The surface this antibody covers is mostly helical: a patch of alanine, leucine and isoleucine side chains, edged by charged residues and loops. It belongs to a putative HsdR-family type I site-specific deoxyribonuclease from Bacillaceae. Every structure and outcome here is a computed prediction, unverified by experiment.

Target sequence: MIPNRLQYPFYQLFQQLLPDEEHKDAIDALTHLVTDIIAEESLAIDWVNKEDVKREMRKKIKKQLRASIIPKDQLESVTQQIMSLAMVHYKR

Starting antibody Fv: VH: QVQLVQSGAEVKKPGASVKVSCKASGYTSTSYIIHWVRQAPGQGLEWMGEIRASNGDTNYNEKFKSRVTMTRDTSTSTVYMELSSLRSEDTAVYYCARFLGGIGFDLWGQGTTVTVSS VL: DIQMTQSPSSLSASVGDRVTITCRASQGIDFFVAWYQQKPGKAPKLLIYSNDRLQTGVPSRFSGSGSGTDFTFTISSLQPEDIATYYCQQRYDYPLTFGQGTKLEIK

Predicted structure:
């Protein structure tokens, strides 16, 4: 994929986690996965200050990552990094 | 560039076991997750379970959990699905497929026909 | 388990027709639905993922829409090569489940 401006930070995160060239398709899929969830959940006005919205976003991301190639012992750390990027780049 | 090639057709009697292989080509690591989906004649698709090739972790559909075993051989980039205590209703085409999180089943094997007859 | 109910079970349409297939989930699944095409003797092929995203290489006449529990798959102008069985599939929760399929034929 060619990530757009909003996708690029997440694309970079997954490139760092999965550096081997053979993971290129997985990186593309994970980038789409998290940015789709974030785009939908961030539609709420001022969502970065709403704990219920952040909790639901985190829950959905973690649930979907559990079904991915991300190692289970990294799920919490990766989810938190994704949430931090979402709050910076998808702020409304 | 990545292909999933499955083993050939099998004919089995009730009570026997069958072991189907799924070989990935174009992989240089074991990081992908391989799923198994079956389709009985004239029927829909049924998810059986998954195996994470990197560490052998499995997650089975409860319907099959007592009879299904999925394993992998990292040296040959091959995963296996074994179904025991076969019944006539296990007659189906068995597919392996790669699941990409965020997308779905974007790559499928050609299918393996298993016929269970008395 | 999340049940996926497709409608109709089969349909016949003419080349150039707009074709619509629906899929209902037994609970909310957000946008975590995919649509597959299966031709006789072949493995399923992914067409649409995440409700409305077109898989690479899939013609633009295929589309998806909906949210929550009700999803629609559309072929805007039916082509002869679209004869197949179509399946919806949810990836919201385990076990992963498919609709029962819709067999599409050309009149």
């Amino acid at each position: 994929m060619i990530p757009n401006r909003l996708q690029y930070p997440f694309y970079q995160l997954f490139q760092q986690l999965l550096p081997d060239e053979e993971h290129k398709d997985a990186i593309d899929a994970l980038t789409h996965l998290v940015t789709d969830i974030i785009a939908e959940e961030s539609l709420a006005i001022d969502w970065v200050n709403k704990e219920d919205v952040k909790r639901e976003m985190r829950k959905k991301i973690k649930k979907q990552l559990r079904a991915s190639i991300i190692p289970k012992d990294q799920l919490e750390s990766v989810t938190q990094q994704i949430m931090s990027l979402a709050m910076v780049h998808y702020k409304r | 560039q990545v292909q999933l090639v499955q083993s050939g057709a099998e004919v089995k009697k009730p009570g026997a076991s069958v072991k189907v292989s799924c070989k990935a080509s174009g992989y240089t690591s074991t990081s992908y997750i391989i799923h198994w989906v079956r389709q009985a004649p004239g029927q829909g698709l049924e998810w059986m379970g998954e195996i994470r090739a990197s560490n052998g972790d499995t997650n089975y559909n409860e319907k099959f959990k007592s009879r299904v075993t999925m394993t992998r051989d990292t040296s040959t980039s091959t995963v296996y699905m074994e179904l025991s205590s076969l019944r006539s209703e296990d007659t189906a085409v068995y597919y392996c497929a790669r699941f990409l999180g965020g997308i779905g089943f974007d790559l499928w094997g050609q299918g393996t026909t298993v016929t269970v007859s008395s | 388990d999340i049940q996926m109910t497709q409608s109709p079970s089969s349909l016949s349409a003419s080349v150039g027709d707009r074709v619509t297939i629906t899929c209902r989930a037994s609970q909310g699944i957000d946008f975590f639905v995919a649509w597959y095409q299966q031709k006789p003797g072949k493995a399923p092929k992914l067409l649409i993922y995440s409700n409305d995203r077109l898989q690479t290489g899939v013609p633009s006449r295929f589309s998806g829409s909906g949210s929550g529990t009700d999803f629609t798959f559309t072929i805007s102008s039916l082509q002869p090569e679209d004869i197949a069985t179509y399946y919806c599939q949810q990836r919201y929760d385990y076990p992963l489940t498919f609709g029962q399929g819709t067999k599409l034929e050309i009149k």

Residues are numbered sequentially along each chain. At the outset, the heavy chain meets the target around Glu22 to Ala29 and Ser68 to Lys72, while the light chain covers target Asp36 to Glu40 and Lys60 to Gln64. Each trial is compared with the current lead, initially this starting design.

Trial 1. What do heavy-chain I103F and light-chain F32Y mean for target engagement?

Prediction: probably weaker engagement. Heavy-chain Phe103 rests on target Ala29 as isoleucine did, and light-chain Tyr32 adds target Leu33 to its contacts with Ile37 and Gln64. However, light-chain Arg91 loses a backbone hydrogen bond to target Gln64, and heavy-chain Asp106 approaches the like-charged target Asp25. These costs may outweigh the extra packing.

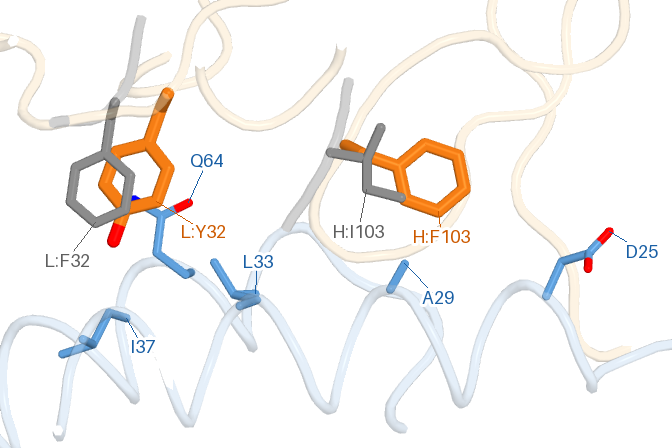
Light-chain F32Y and heavy-chain I103F near target Ala29, Leu33, Ile37 and Gln64, with old side chains gray, new ones orange and target residues blue. These views use one predicted model apiece and draw its polar contacts as dashes; the description keeps to bonds found in a majority of the models.

Trial 2. Would heavy-chain T28S, S31D and L100I with light-chain Y92L raise or lower binding?

Prediction: most likely lower it sharply. The original residues hydrogen-bond to target Glu22, His23 and Lys63, and heavy-chain Leu100 lies against target Asp25 and Ala29. The variant has no reliable placement, so the responsible swap is unclear.

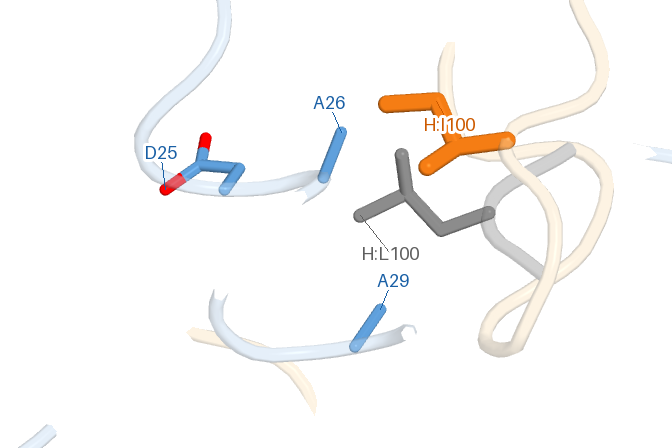
Heavy-chain L100I beside target Asp25, Ala26 and Ala29.

Trial 3. Gain, loss or no change from heavy-chain I33V, R98G and G102Y with light-chain Y94F?

Prediction: a large loss, with the binding pose uncertain. Glycine cannot replace heavy-chain Arg98's salt bridge to target Asp25, and tyrosine may be too bulky where heavy-chain Gly102 skims target Ala29 and Leu33.

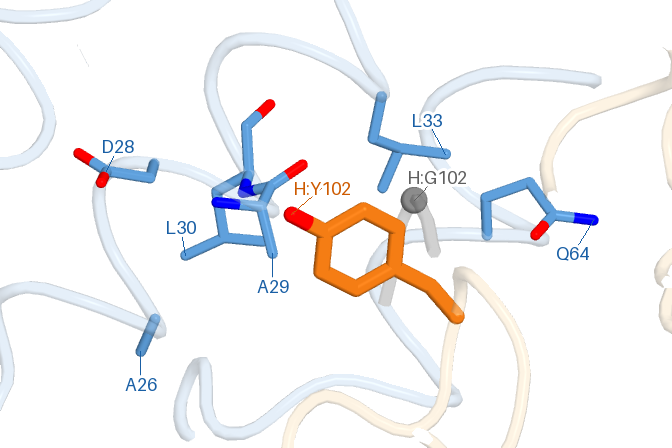
Heavy-chain G102Y, laid onto the earlier design's pose, near target Ala29, Leu30 and Leu33.

Trial 4. Any binding penalty from heavy-chain Y32T and light-chain R91W?

Prediction: yes, a penalty. Heavy-chain Thr32 lacks tyrosine's hydrogen bond to the target's Glu22 backbone. Light-chain Trp91 lies against target Leu33 and Gln64 but gives up arginine's hydrogen bonds to Gln64. The new packing apparently fails to compensate.

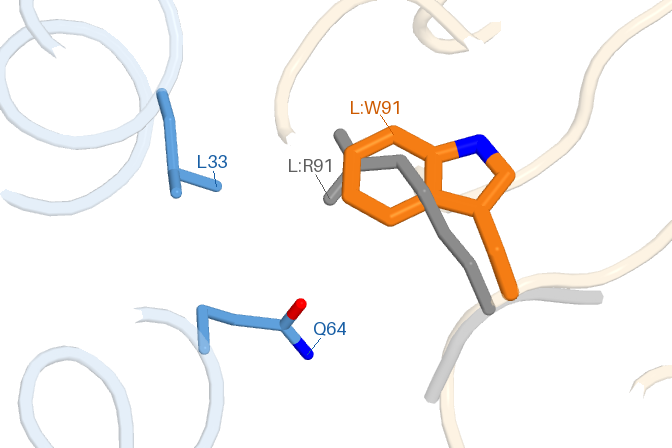
Light-chain R91W beside target Leu33 and Gln64.

Trial 5. How do heavy-chain S31K and S54E affect target engagement?

Prediction: probably stronger engagement. Heavy-chain Ser31 hydrogen-bonds to target His23, whereas lysine's longer side chain lies against both His23 and Ile69. Position 54 makes no lasting contact either way, so the lysine is the more plausible contributor, though it is not tested alone. Both swaps enter the current lead.

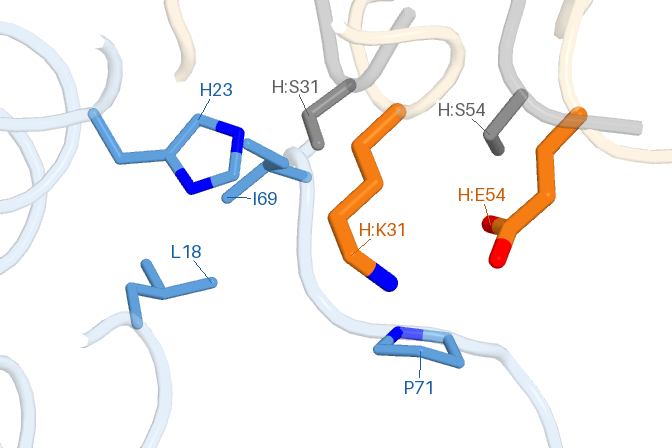
Heavy-chain S31K and S54E with target Leu18, His23, Ile69 and Pro71.

Trial 6. Should binding rise or fall with heavy-chain T28R, L100R and G101D plus light-chain S50H?

Prediction: most likely a steep fall. Heavy-chain Arg100 forms a salt bridge with target Asp25, and light-chain His50 hydrogen-bonds to target Asp36. But heavy-chain Leu100's packing and Thr28's side-chain hydrogen bond to target Glu22 disappear. Heavy-chain Asp101 also presses a charge against target Leu30 and Ile69, where shedding water is probably costly.

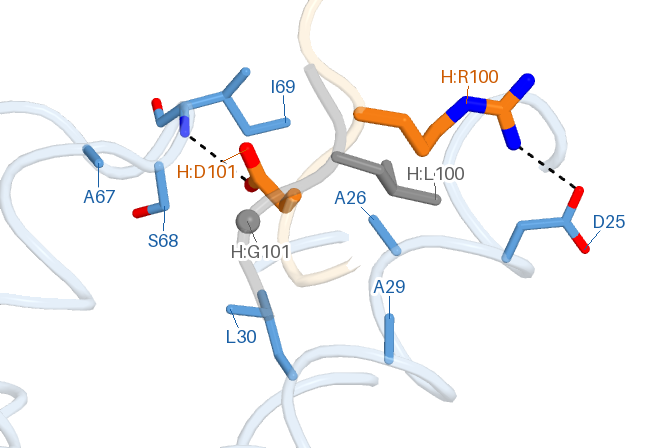
Heavy-chain G101D and L100R among target Asp25, Leu30, Ser68 and Ile69.

Trial 7. Do heavy-chain I33L and light-chain F31Y, F32T and R53S bring gain, loss or no change?

Prediction: a heavy loss, and no dependable pose. Both light-chain phenylalanines cover target Ile37, and light-chain Arg53 pairs with target Asp36. Shrinking Phe32 and Arg53 together may strip away too much of that grip.

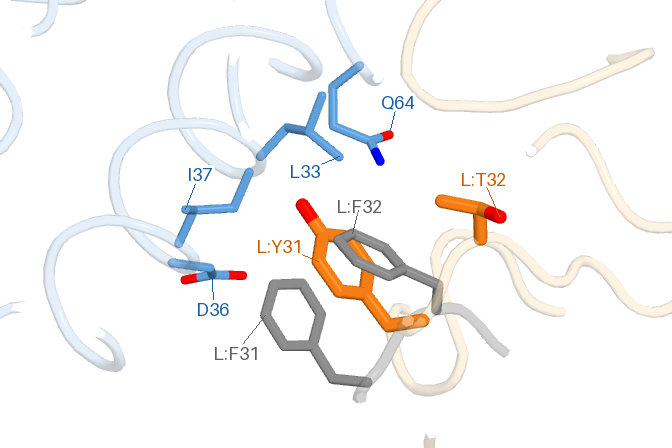
Light-chain F31Y and F32T near target Leu33, Asp36, Ile37 and Gln64.

Trial 8. Is there a binding cost to heavy-chain Y32R and G102P with light-chain F32Y and Y92I?

Prediction: yes, a severe one, with the antibody's position unresolved. Proline could distort the loop where heavy-chain Gly102 passes target Ala29 and Leu33, but light-chain contacts with target Ile37, Lys63 and Gln64 are also at stake.

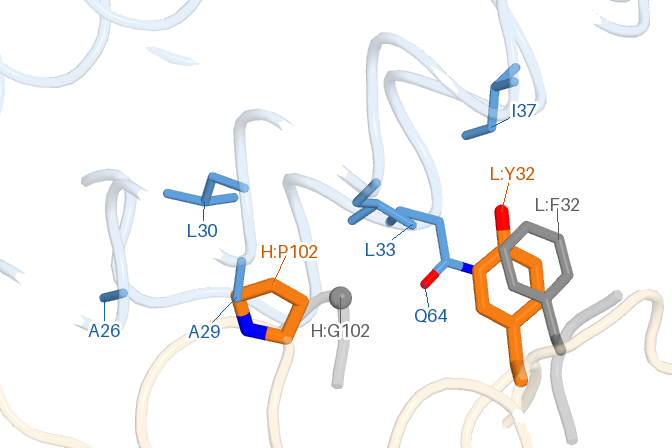
Light-chain F32Y and heavy-chain G102P near target Ala29, Leu33, Ile37 and Gln64.

Trial 9. What is the consequence of heavy-chain G101A for target engagement?

Prediction: probably stronger engagement. Glycine only grazes the target, while alanine settles against target Ala67 and Ser68. Heavy-chain Tyr27 gains contact with target Glu22, and heavy-chain Arg98 regains its salt bridge to target Asp25. A methyl group seems to fill a small gap without bringing aspartate's charge. This swap joins the current lead.

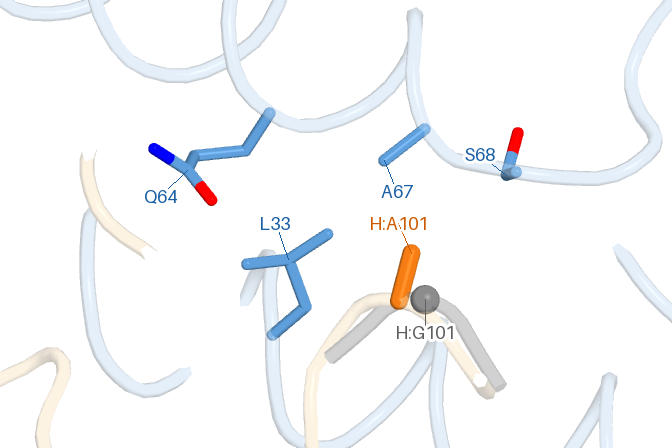
Heavy-chain G101A beside target Leu33, Gln64, Ala67 and Ser68.

Trial 10. Would heavy-chain Y27N and S29T with light-chain D30Y and F32Q strengthen or weaken binding?

Prediction: most likely weaken it greatly. The heavy-chain swaps alter residues holding target Glu22, while the light-chain swaps remove a salt bridge partner for target Lys60 and an aromatic cover for Ile37. Without a trustworthy pose, their effects cannot be separated.

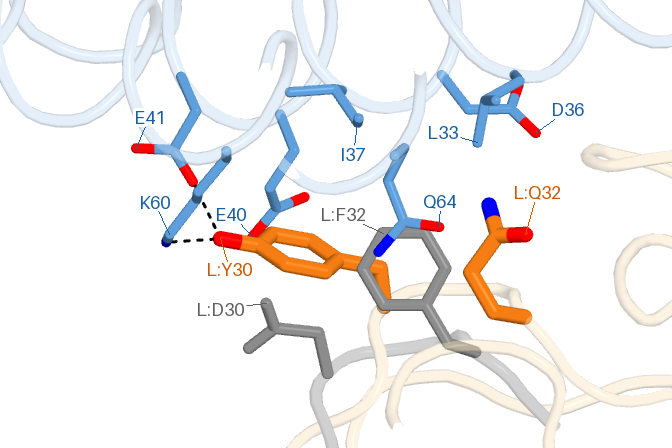
Light-chain D30Y and F32Q near target Ile37, Glu40, Lys60 and Gln64.

Trial 11. Gain, loss or no change from heavy-chain R52K and I103K with light-chain R91L and Y92N?

Prediction: a gain. Heavy-chain Lys52 hydrogen-bonds to the target backbone at Arg66, where arginine reached Ser68 and Ile70. Light-chain Asn92 makes its backbone hydrogen bond to target Lys63 instead of Gln64. Heavy-chain Lys103 and light-chain Leu91 hardly meet the target. Nearby, light-chain Phe32 picks up target Leu33, and light-chain Tyr49 bonds to target His32. The contacts single out no one swap, and all four pass into the current lead.

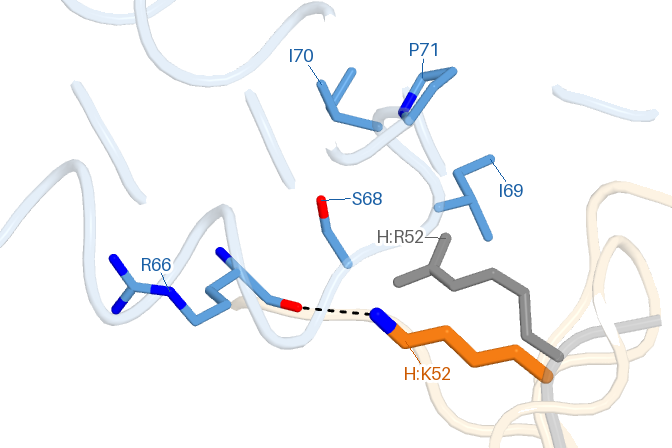
Heavy-chain R52K beside target Arg66, Ser68, Ile69 and Ile70.

Trial 12. Any binding penalty from heavy-chain Y27P, L100V and A101T with light-chain F31L?

Prediction: yes, a large one, and the pose becomes doubtful. Heavy-chain Tyr27, heavy-chain Leu100 and light-chain Phe31 all shrink, which may loosen their packing around target Glu22, Ala29 and Ile37, respectively. Threonine may also crowd target Ser68.

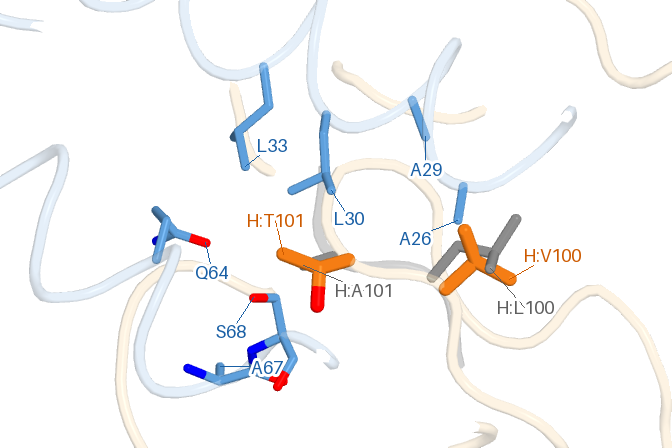
Heavy-chain A101T and L100V near target Ala26, Ala29, Ala67 and Ser68.

Trial 13. What happens to target engagement with heavy-chain S29A and light-chain D30R, L91P and N92S?

Prediction: probably much weaker engagement. Heavy-chain Ala29 loses serine's hydrogen bonds to target Glu22 and His23, and light-chain Ser92 loses the backbone bond to target Lys63. Light-chain Arg30 pairs with target Glu40 but sits near the positive Lys60, merely reversing aspartate's mix of attraction and repulsion.

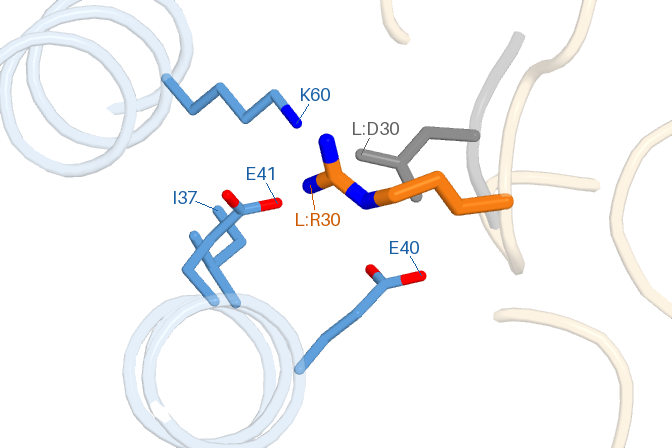
Light-chain D30R with target Ile37, Glu40 and Lys60.

Trial 14. Would heavy-chain G102R and D106H with light-chain F32L and R53I raise or lower binding?

Prediction: most likely lower it substantially, with no convincing pose. Replacing heavy-chain Asp106 could relieve repulsion from target Asp25. However, light-chain Ile53 cannot form the salt bridge to target Asp36, and heavy-chain Arg102 may crowd target Ala29 and Leu33.

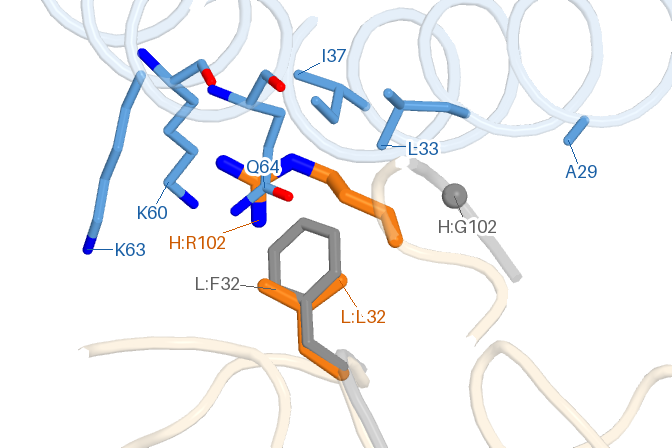
Light-chain F32L and heavy-chain G102R, laid onto the earlier design's pose, near target Ala29, Leu33, Ile37 and Gln64.

Trial 15. Gain, loss or no change from light-chain D30S?

Prediction: essentially no change. Serine gives up the salt bridge to target Lys60 but turns repulsion from target Glu40 into a hydrogen bond. The effects seem to cancel, and the current lead keeps aspartate.

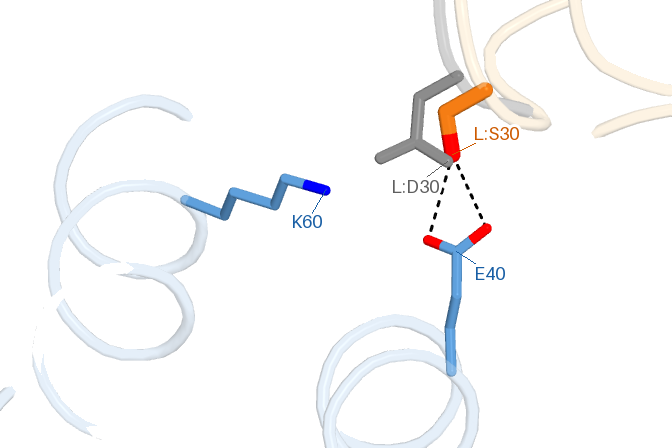
Light-chain D30S with target Glu40 and Lys60.

Trial 16. Is there a binding penalty for heavy-chain I33V with light-chain D30S?

Prediction: yes. Since D30S alone is about neutral, the valine is the likely cause. One carbon smaller than isoleucine, it no longer sits snugly against target Ser68 and Ile69. Heavy-chain Tyr27 and Ser29 also lose their hold on target Glu22.

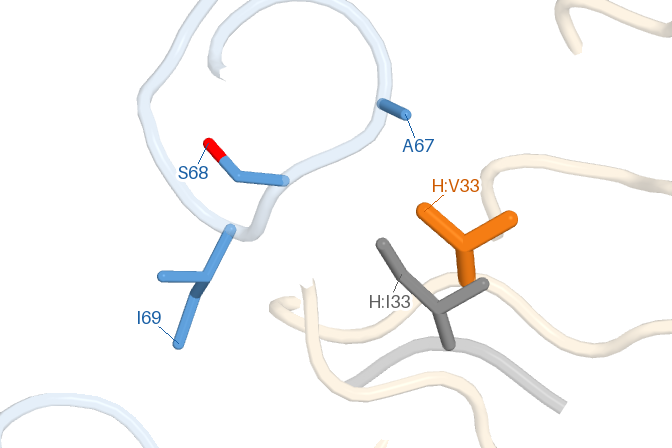
Heavy-chain I33V beside target Ala67, Ser68 and Ile69.

The best design overall comes from trial 11. It carries heavy-chain S31K, R52K, S54E, G101A and I103K, plus light-chain R91L and Y92N. It is predicted to bind far better than the starting antibody, with a confidently modelled interface.

Final sequence: VH: QVQLVQSGAEVKKPGASVKVSCKASGYTSTKYIIHWVRQAPGQGLEWMGEIKAENGDTNYNEKFKSRVTMTRDTSTSTVYMELSSLRSEDTAVYYCARFLAGKGFDLWGQGTTVTVSS VL: DIQMTQSPSSLSASVGDRVTITCRASQGIDFFVAWYQQKPGKAPKLLIYSNDRLQTGVPSRFSGSGSGTDFTFTISSLQPEDIATYYCQQLNDYPLTFGQGTKLEIK

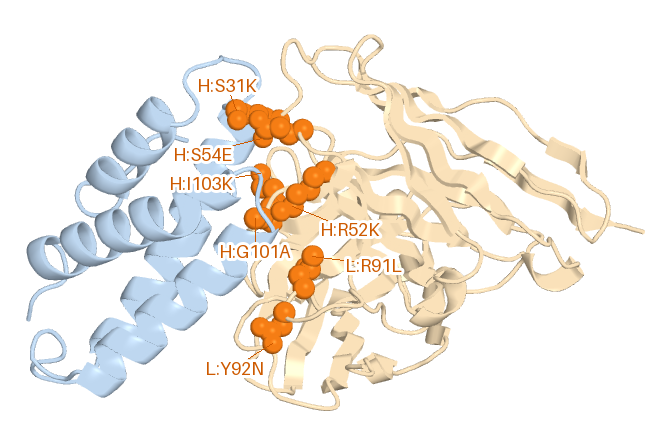
The final complex, with the target pale blue, the antibody pale orange and side chains that differ from the start as orange spheres.

So what does this target want? The predictions favor close nonpolar packing: heavy-chain Leu100 against target Ala26 and Ala29, heavy-chain Ile33 and a small Ala101 at the target's Ser68 loop, and light-chain Phe31 and Phe32 over target Ile37. The clearest evidence is for Ala101 and Ile33, since most other swaps come in groups.

Around that patch, the predictions favor hydrogen-bonding heavy-chain Thr28 and Ser29 at target Glu22, and a long heavy-chain Lys31 reaching target His23 and Ile69. The best design also keeps complementary charges: heavy-chain Arg98 and Asp57 for target Asp25 and Lys72, and light-chain Arg53 and Asp93 for target Asp36 and Lys63. Light-chain position 30 accepts aspartate or serine.

The predictions argue for caution with charge at heavy-chain positions 100 and 101, with replacing heavy-chain Gly102, and with trimming side chains that already pack well. A new salt bridge is no guarantee of improvement when established packing or hydrogen bonds disappear alongside it.